# Nanobody variants against an ABM domain-containing protein

The target is an ABM domain-containing protein from Rhodobacterales. The site lies mostly on its beta strands, where hydrophobic side chains sit beside polar and acidic ones.

Target sequence: MGVIHLTGTLRCAPDQQQNVRDALPDHIALTRAEPGCLEFEVVETAPGLFAVSELFSDQAAFDAHQTRTRASAWFAVSEGMVREYKITTV

Starting nanobody (VHH) sequence: EVQLVESGGGLVQPGGSLTLSCAASGSISSILNMAWYRQAPGKKRELVAGISRSGKTVRMDSVKGRFTISRDNAKNSVYLQMNSLRAEDTAVYYCAALPYKLSDTFYWGQGTLVTVSS

This is the structural model for those sequences.
């Protein structure tokens, strides 16, 4: 059993920036409510560039998060974004 | 910069109890996500229990009903109450401060030895 730590960035095209900003609050709130989510942060560090940091208590919690996210409104809004993630287990 | 100091380890008989304490100090600007890990000889370090900044707790299955994690934010401290101890709980126990916000950094204490033996 190990904590899953994800860090990275999301980048969106200029014409999608407001849609992403509008959808983020609900995505953050739903993620923070998930069992096993210890930390979930998304911060826009430059226009259209978002830094992310996530902690999940175990792989099962992380997998459940991924499944919920793929079925969510956030997935559709974020589909075209470029993702660069690093995942470690501690 | 965060420093973590564990205490409360020792020798205890099977069925006994111990309370581990971890005091955090240094450049602490907010409440931290905290955890207890343990490492037995020849084994990988494993998460025992964690407590988030909001007070959400998690525990590994083998310690449910026996171990409880808690915190005292005024003292920047986290505790692990260990009851009904078994020989398999023998390990060095480490306090950890987990990343939060956009940090990548895990902070670790020096460890405190818990030995469960007759």
């Amino acid at each position: 059993m190990g904590v899953i730590h994800l860090t990275g960035t999301l980048r969106c095209a200029p014409d999608q920036q407001q849609n992403v900003r509008d959808a983020l609050p609900d995505h953050i709130a739903l993620t923070r409510a998930e069992p096993g989510c210890l930390e979930f942060e998304v911060v826009e560090t430059a226009p259209g560039l978002f830094a992310v940091s996530e902690l999940f208590s175990d792989q099962a919690a992380f997998d459940a998060h991924q499944t919920r996210t793929r079925a969510s409104a956030w997935f559709a809004v974020s589909e075209g974004m470029v993702r660069e993630y690093k995942i470690t287990t501690v | 910069e965060v420093q973590l100091v564990e205490s409360g380890g020792g020798l205890v008989q099977p069925g006994g109890s111990l309370t581990l304490s971890c005091a955090a100090s240094g450049s602490i600007s907010s409440i931290l996500n905290m955890a207890w890990y343990r490492q037995a000889p020849g084994k990988k370090r494993e998460l025992v229990a964690g407590i988030s900044r909001s007070g959400k707790t998690v525990r590994m299955d083998s310690v449910k009903g026996r171990f409880t994690i808690s915190r005292d934010n005024a003292k920047n401290s986290v505790y692990l109450q260990m009851n009904s101890l078994r020989a398999e709980d023998t390990a060095v126990y480490y306090c950890a401060a987990l990343p939060y916000k956009l940090s990548d950094t895990f902070y670790w204490g020096q460890g405190t030895l818990v030995t469960v033996s007759s």

Every structure and binding outcome described here is computed rather than measured. Residues are numbered sequentially along each chain, not by an antibody scheme.

Of the starting nanobody's binding loops, CDR1 reaches target Glu39, CDR2 lies around target Leu38, Glu39 and Glu41, and CDR3 covers target His5, Thr7, Ser53 and Leu55. The framework meets target Val3 and Val90. This nanobody is the first running best, and each design is made from, and compared with, the running best of the moment.

## D104E

What does a longer acidic side chain do in CDR3? D104E is predicted to be deleterious. Binder Asp104 rests against target Thr7, whereas the glutamate design cannot be placed reliably. Since the charge is unchanged, the extra length may be responsible.

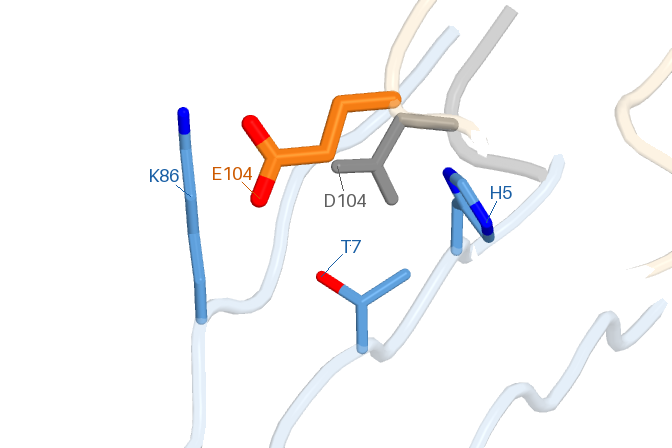
D104E near target His5, Thr7 and Lys86, with the old side chain gray, the new one orange and target residues blue. Here and below, any dashes link polar atoms that lie close in one sampled model; the text goes by what most predictions agree on, which may be fewer bonds.

## L32Y

How does an aromatic residue fare in CDR1? With L32Y, predicted binding is much weaker. Binder Leu32 has no consistent target partner, and the tyrosine design yields no dependable pose, so contacts do not explain the drop.

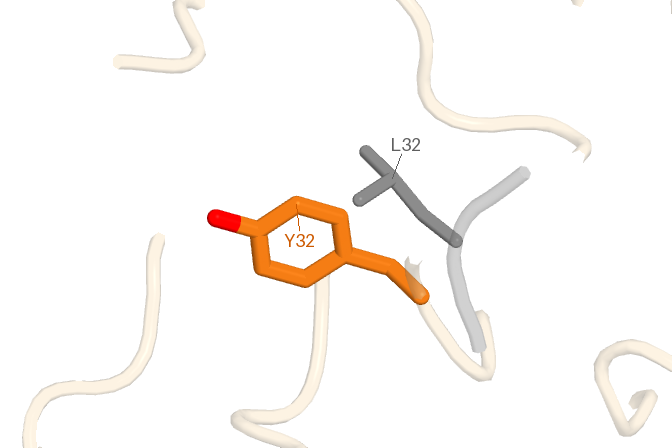
L32Y, with the variant laid onto the earlier design's pose and no target residue close enough to draw.

## D104S

What about a small, uncharged residue at binder position 104? D104S is predicted to be strongly deleterious. The aspartate that lies against target Thr7 is gone, and no trustworthy pose shows what serine does instead.

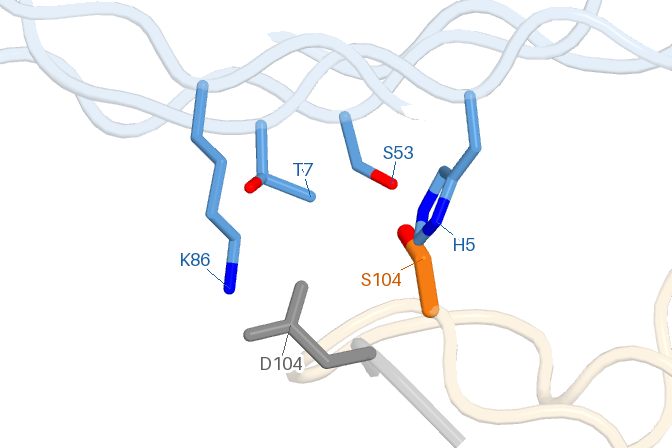
D104S laid onto the earlier design's pose, near target His5, Thr7, Ser53 and Lys86.

## L32Y+N33L+D104S

What happens when L32Y and D104S are joined by N33L in CDR1? Predicted binding is much stronger, and this design becomes the running best.

The nanobody shifts on the target. Its Tyr32 lies against target Glu39 and Leu55 and hydrogen-bonds to Ser53. Binder Leu33 trades asparagine's hydrogen bond to target Glu39 for hydrophobic contact with Val3, while binder Ser52 gains hydrogen bonds to Glu39 and the Leu38 backbone. Binder position 104 moves from target Thr7 to Thr88. Some contacts go, including binder Leu47 with target Val3 and binder Leu98 with target Leu55.

L32Y and D104S each fare badly alone, so their effects depend on context. Leu33 may permit a pose that suits them, but no design isolates N33L.

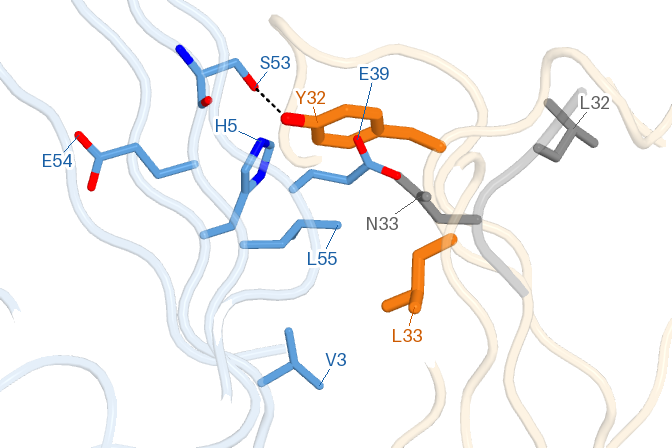
L32Y+N33L, with the old binder laid onto the new pose, near target Val3, Glu39, Ser53 and Leu55.

## L33G

What follows from removing the side chain at CDR1 position 33? L33G makes predicted binding much weaker. Glycine cannot reproduce leucine's contact with target Val3, and the complex has no reliable pose. Lost packing and a more flexible loop are both plausible causes.

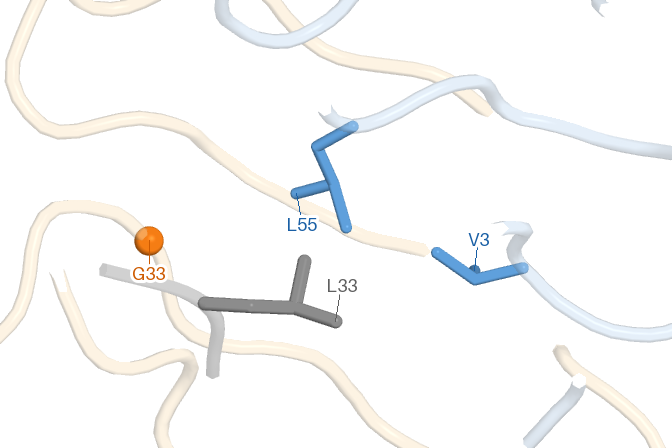
L33G beside target Val3 and Leu55.

## Y32A+T57N+L98F

How does a mutation in each CDR play out? Together, Y32A+T57N+L98F is predicted to be strongly deleterious. Binder Ala32 still touches target Leu55 but loses Glu39 and Ser53. Binder position 57 grazes target Leu38 as before, and position 98 moves from target His5 to Val90. Binder Tyr100 gains packing, but Lys101 loses its bonds to target His5, Glu41 and Ser53. These polar losses may matter, though no single mutation can be blamed.

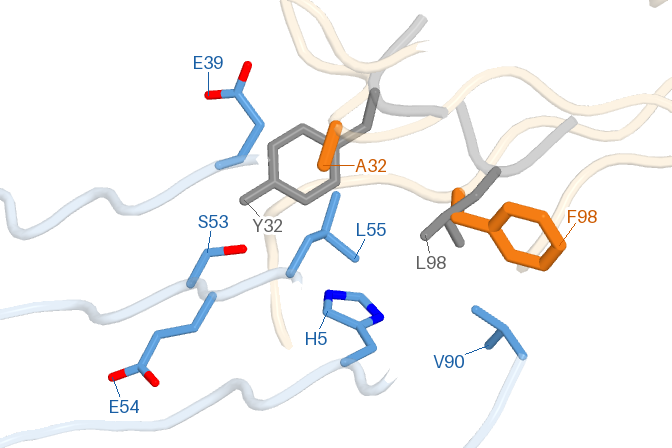
Y32A+L98F near target His5, Glu39, Ser53, Leu55 and Val90.

## L102D

What if a CDR3 leucine becomes acidic? L102D is predicted to be beneficial and joins the running best. Binder Leu102 only brushes target Thr7, Val52 and Ser53, and Asp102 brushes Thr7 alone. A loosely packed position may accommodate a charge easily, but the contacts do not explain the gain.

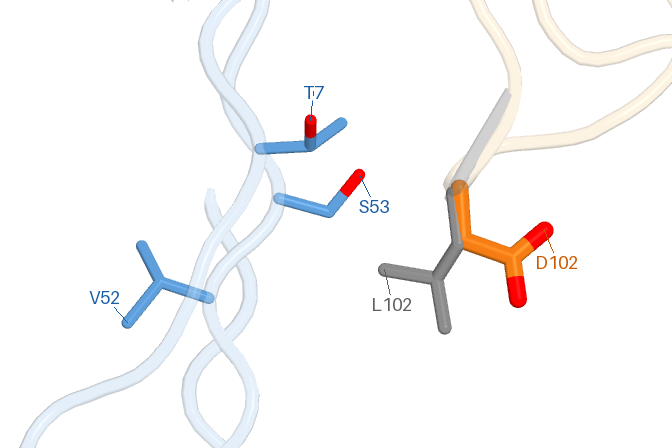
L102D near target Thr7, Val52 and Ser53.

## Y32N+S52E+S104T

How do these polar replacements across the CDRs fare? Predicted binding is much weaker with Y32N+S52E+S104T, and the pose is uncertain. In the running best, binder Tyr32 and Ser52 both meet target Glu39, and binder Ser104 meets Thr88. A glutamate at 52 could repel Glu39, but its effect cannot be separated from the others.

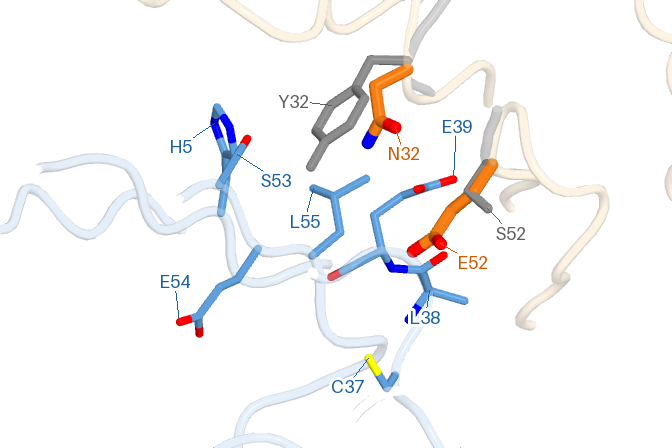
Y32N+S52E laid onto the earlier design's pose, near target Leu38, Glu39, Ser53 and Leu55.

## K101R+S104N+T105E

What comes of changing several CDR3 residues at once? K101R+S104N+T105E is predicted to be deleterious. Binder Arg101 keeps lysine's salt bridge to target Glu41 and its backbone hydrogen bonds to His5 and Ser53. Binder Asn104 leaves target Thr88 and only skims Lys86 and Val90, while position 105 has no stable partner either way. Losing Thr88 may outweigh a new backbone bond from binder Ser103 to target His5.

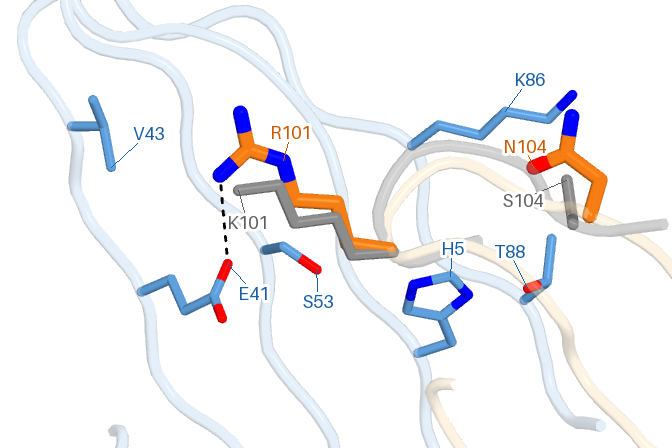
K101R+S104N near target His5, Glu41, Ser53, Lys86 and Thr88.

## K56D

What does reversing a CDR2 charge do? K56D leaves predicted binding much weaker. Binder Lys56 hydrogen-bonds to the backbone of target Arg32 and Cys37 and lies against Leu38. Aspartate keeps only the Leu38 contact, probably because it is short and cannot donate hydrogen bonds to backbone carbonyls.

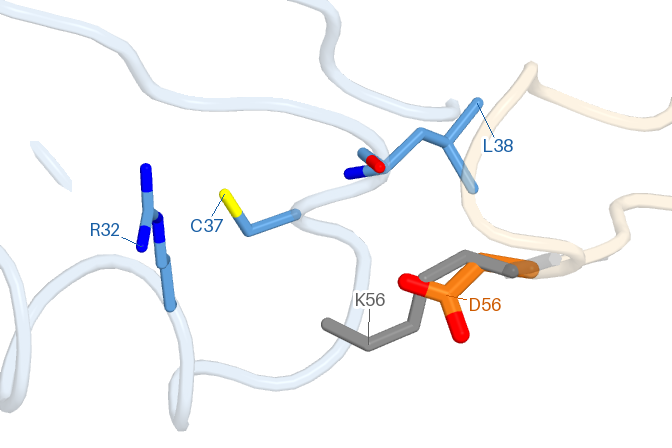
K56D near target Arg32, Cys37 and Leu38.

## S52F

How does a ring fare in place of a CDR2 serine? S52F is predicted to be strongly deleterious. Binder Ser52 nestles against target Leu38 and Glu39, hydrogen-bonding to both. Phenylalanine lacks the hydroxyl and is probably too large, although there is no dependable pose to confirm this.

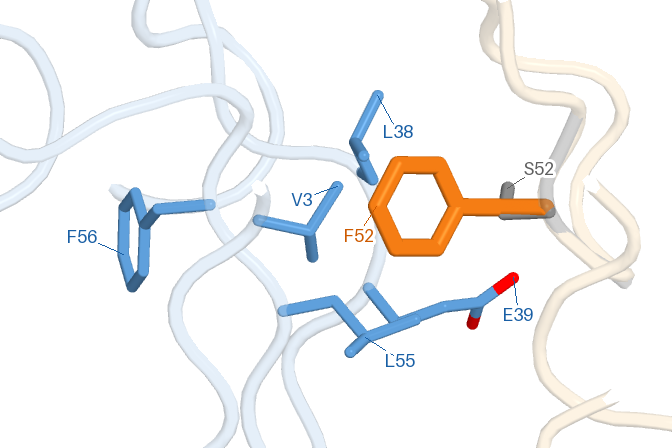
S52F laid onto the earlier design's pose, near target Leu38, Glu39 and Leu55.

## S54N

What if an amide replaces a nearby CDR2 hydroxyl? Predicted binding is weaker with S54N. Binder Asn54 keeps the hydrogen bonds to target Glu39 and adds packing there, but loses serine's bond to the Leu38 backbone. The shorter serine seems better placed to link these target residues.

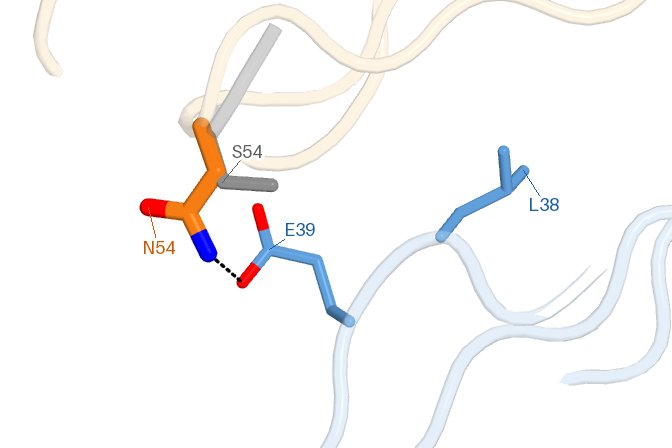
S54N beside target Leu38 and Glu39.

## Y32R+L33V+S103Y

How do these CDR1 and CDR3 mutations combine? Y32R+L33V+S103Y gives much weaker predicted binding. Binder Arg32 forms a salt bridge with target Glu39 but leaves Leu55, and binder Val33 exchanges target Val3 for Leu38. Binder position 103, formerly just grazing target His5, now bonds to it through its backbone and touches Ser53. The pose shifts, and binder Ser52 loses its hydrogen bonds to target Leu38 and Glu39. The new contacts apparently fail to repay the disruption.

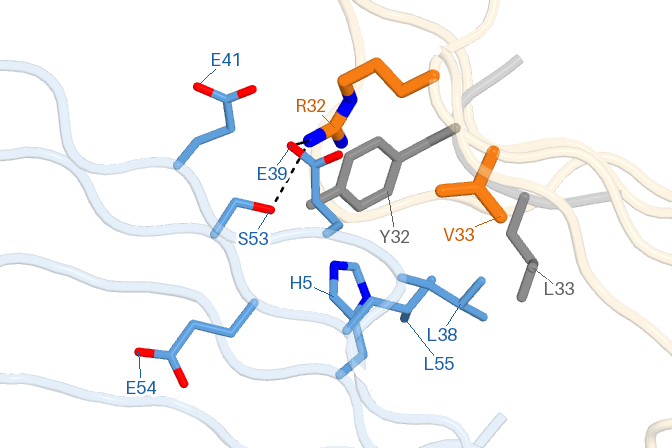
Y32R+L33V near target Leu38, Glu39, Ser53 and Leu55.

## Y32L+K56R+R59Y

What if leucine returns to CDR1 alongside two CDR2 mutations? Y32L+K56R+R59Y is predicted to be deleterious. Binder Leu32 contacts target His5, Glu39 and Leu55 but lacks tyrosine's hydrogen bond to Ser53. Binder Arg56 preserves lysine's contacts, and position 59 has no regular partner before or after. Binder Ser104 gains a bond to target His5, while binder Tyr37 loses packing against Val90 and binder Arg53 its salt bridge to Glu41. The cost may therefore extend beyond the mutated sites.

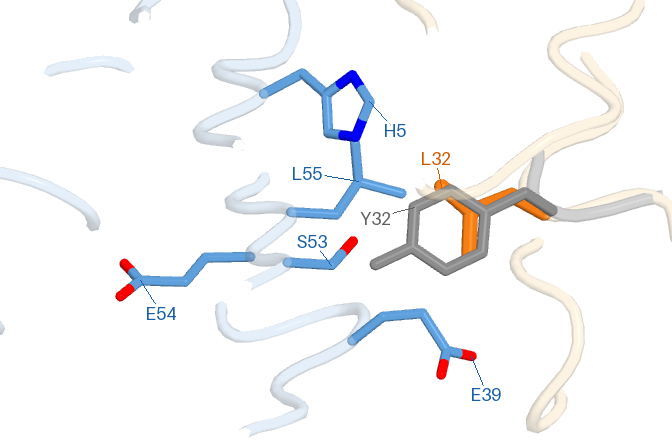
Y32L near target His5, Glu39, Ser53 and Leu55.

## L33M

How does another hydrophobic residue compare at CDR1 position 33? L33M makes predicted binding weaker. Both side chains touch target Val3 and Leu55, so the contacts offer no explanation. Branched leucine may simply fit more snugly than flexible methionine.

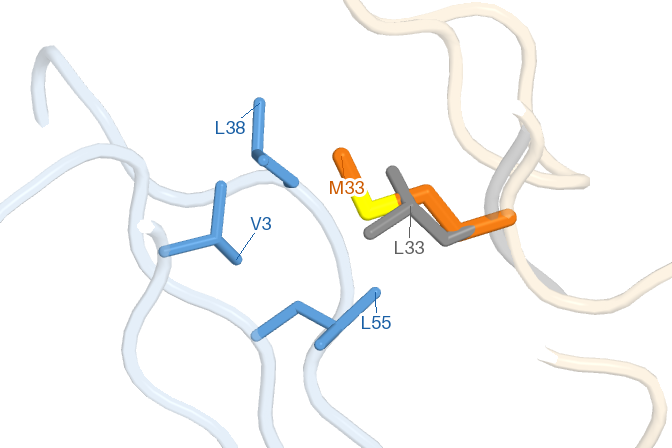
L33M near target Val3, Leu38 and Leu55.

## Y32L

What does Y32L do by itself? It is predicted to be strongly deleterious. Leucine again meets target His5, Glu39 and Leu55 without bonding to Ser53, and the binder's Tyr37 packing and Arg53 salt bridge again disappear. Binder Lys101 also loses its backbone bond to target His5, though binder Tyr100 gains a bond to Glu41. Tyr32 thus appears to support the wider interface. The milder result with K56R+R59Y suggests that one or both partly compensate.

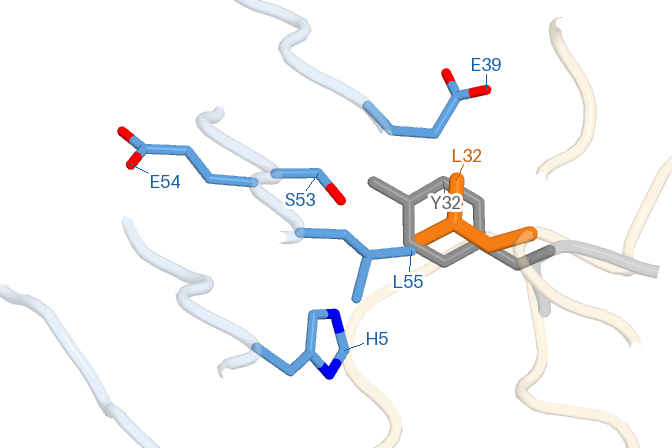
Y32L beside target His5, Glu39, Ser53, Glu54 and Leu55.

## F106L

What happens when a CDR3 ring gives way to leucine? With F106L, predicted binding is stronger, and the mutation is carried into the running best. Binder Phe106 rests on target Val90, which Leu106 hardly reaches. Binder Ser104 gains a hydrogen bond to target His5, while binder Tyr32 loses its bond to Ser53. The smaller side chain may let CDR3 settle more favorably.

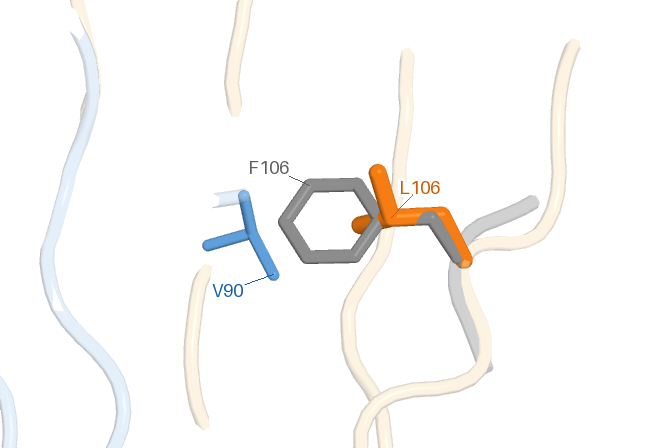
F106L beside target Val90.

## D102F

How does an aromatic residue compare with the acid at CDR3 position 102? D102F is predicted to be neutral, so the running best keeps Asp102. Aspartate only skims target Thr7, whereas phenylalanine lies against Ala51, Val52 and Ser53, and binder Tyr32 regains its bond to target Ser53. These additional contacts bring no clear predicted gain.

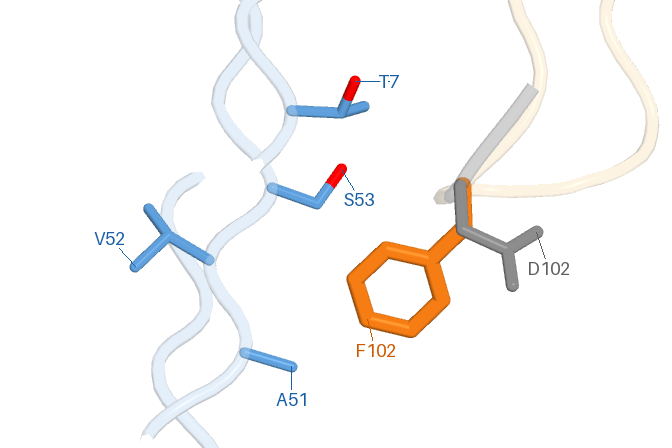
D102F near target Thr7, Ala51, Val52 and Ser53.

## What this target wants from a binder

The best design overall carries L32Y+N33L+L102D+D104S+F106L. Its predicted binding is much stronger than the starting nanobody's, and its interface is modelled with confidence.

Final sequence: EVQLVESGGGLVQPGGSLTLSCAASGSISSIYLMAWYRQAPGKKRELVAGISRSGKTVRMDSVKGRFTISRDNAKNSVYLQMNSLRAEDTAVYYCAALPYKDSSTLYWGQGTLVTVSS

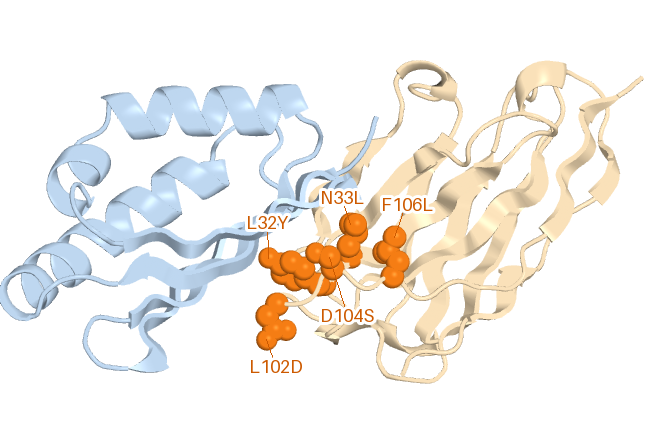
The final complex, with the target pale blue, the binder pale orange and side chains that differ from the start as orange spheres.

In CDR1, the predictions favor Tyr32 together with Leu33. The tyrosine lies across target Glu39 and Leu55 and, in the final design, hydrogen-bonds to the Glu54 backbone. The leucine covers target Val3 and Leu55, where glycine and methionine both do less well. Tyrosine introduced alone into the starting design is disfavored.

In CDR2, they favor small hydroxyl side chains at 52 and 54, which bond to target Glu39 and the Leu38 backbone. Long basic side chains complete this loop's contacts with polar partners: binder Arg53 pairs with target Glu41, and binder Lys56 reaches the backbone of target Arg32 and Cys37.

In CDR3, the favored arrangement has Leu98 against target His5, and Lys101 bonded to target His5, Glu41 and Ser53. In this pose, a small serine at binder position 104 links target His5 and Thr88. Leucine is preferred to phenylalanine at 106, while 102 accepts aspartate or phenylalanine. Framework Tyr37 holds target Val90.

The predictions argue against bulk at binder positions 52 and 54, an acid at 56, and replacing Tyr32 or Leu33 once both are present. They favor preserving this network of contacts over adding new ones at its expense.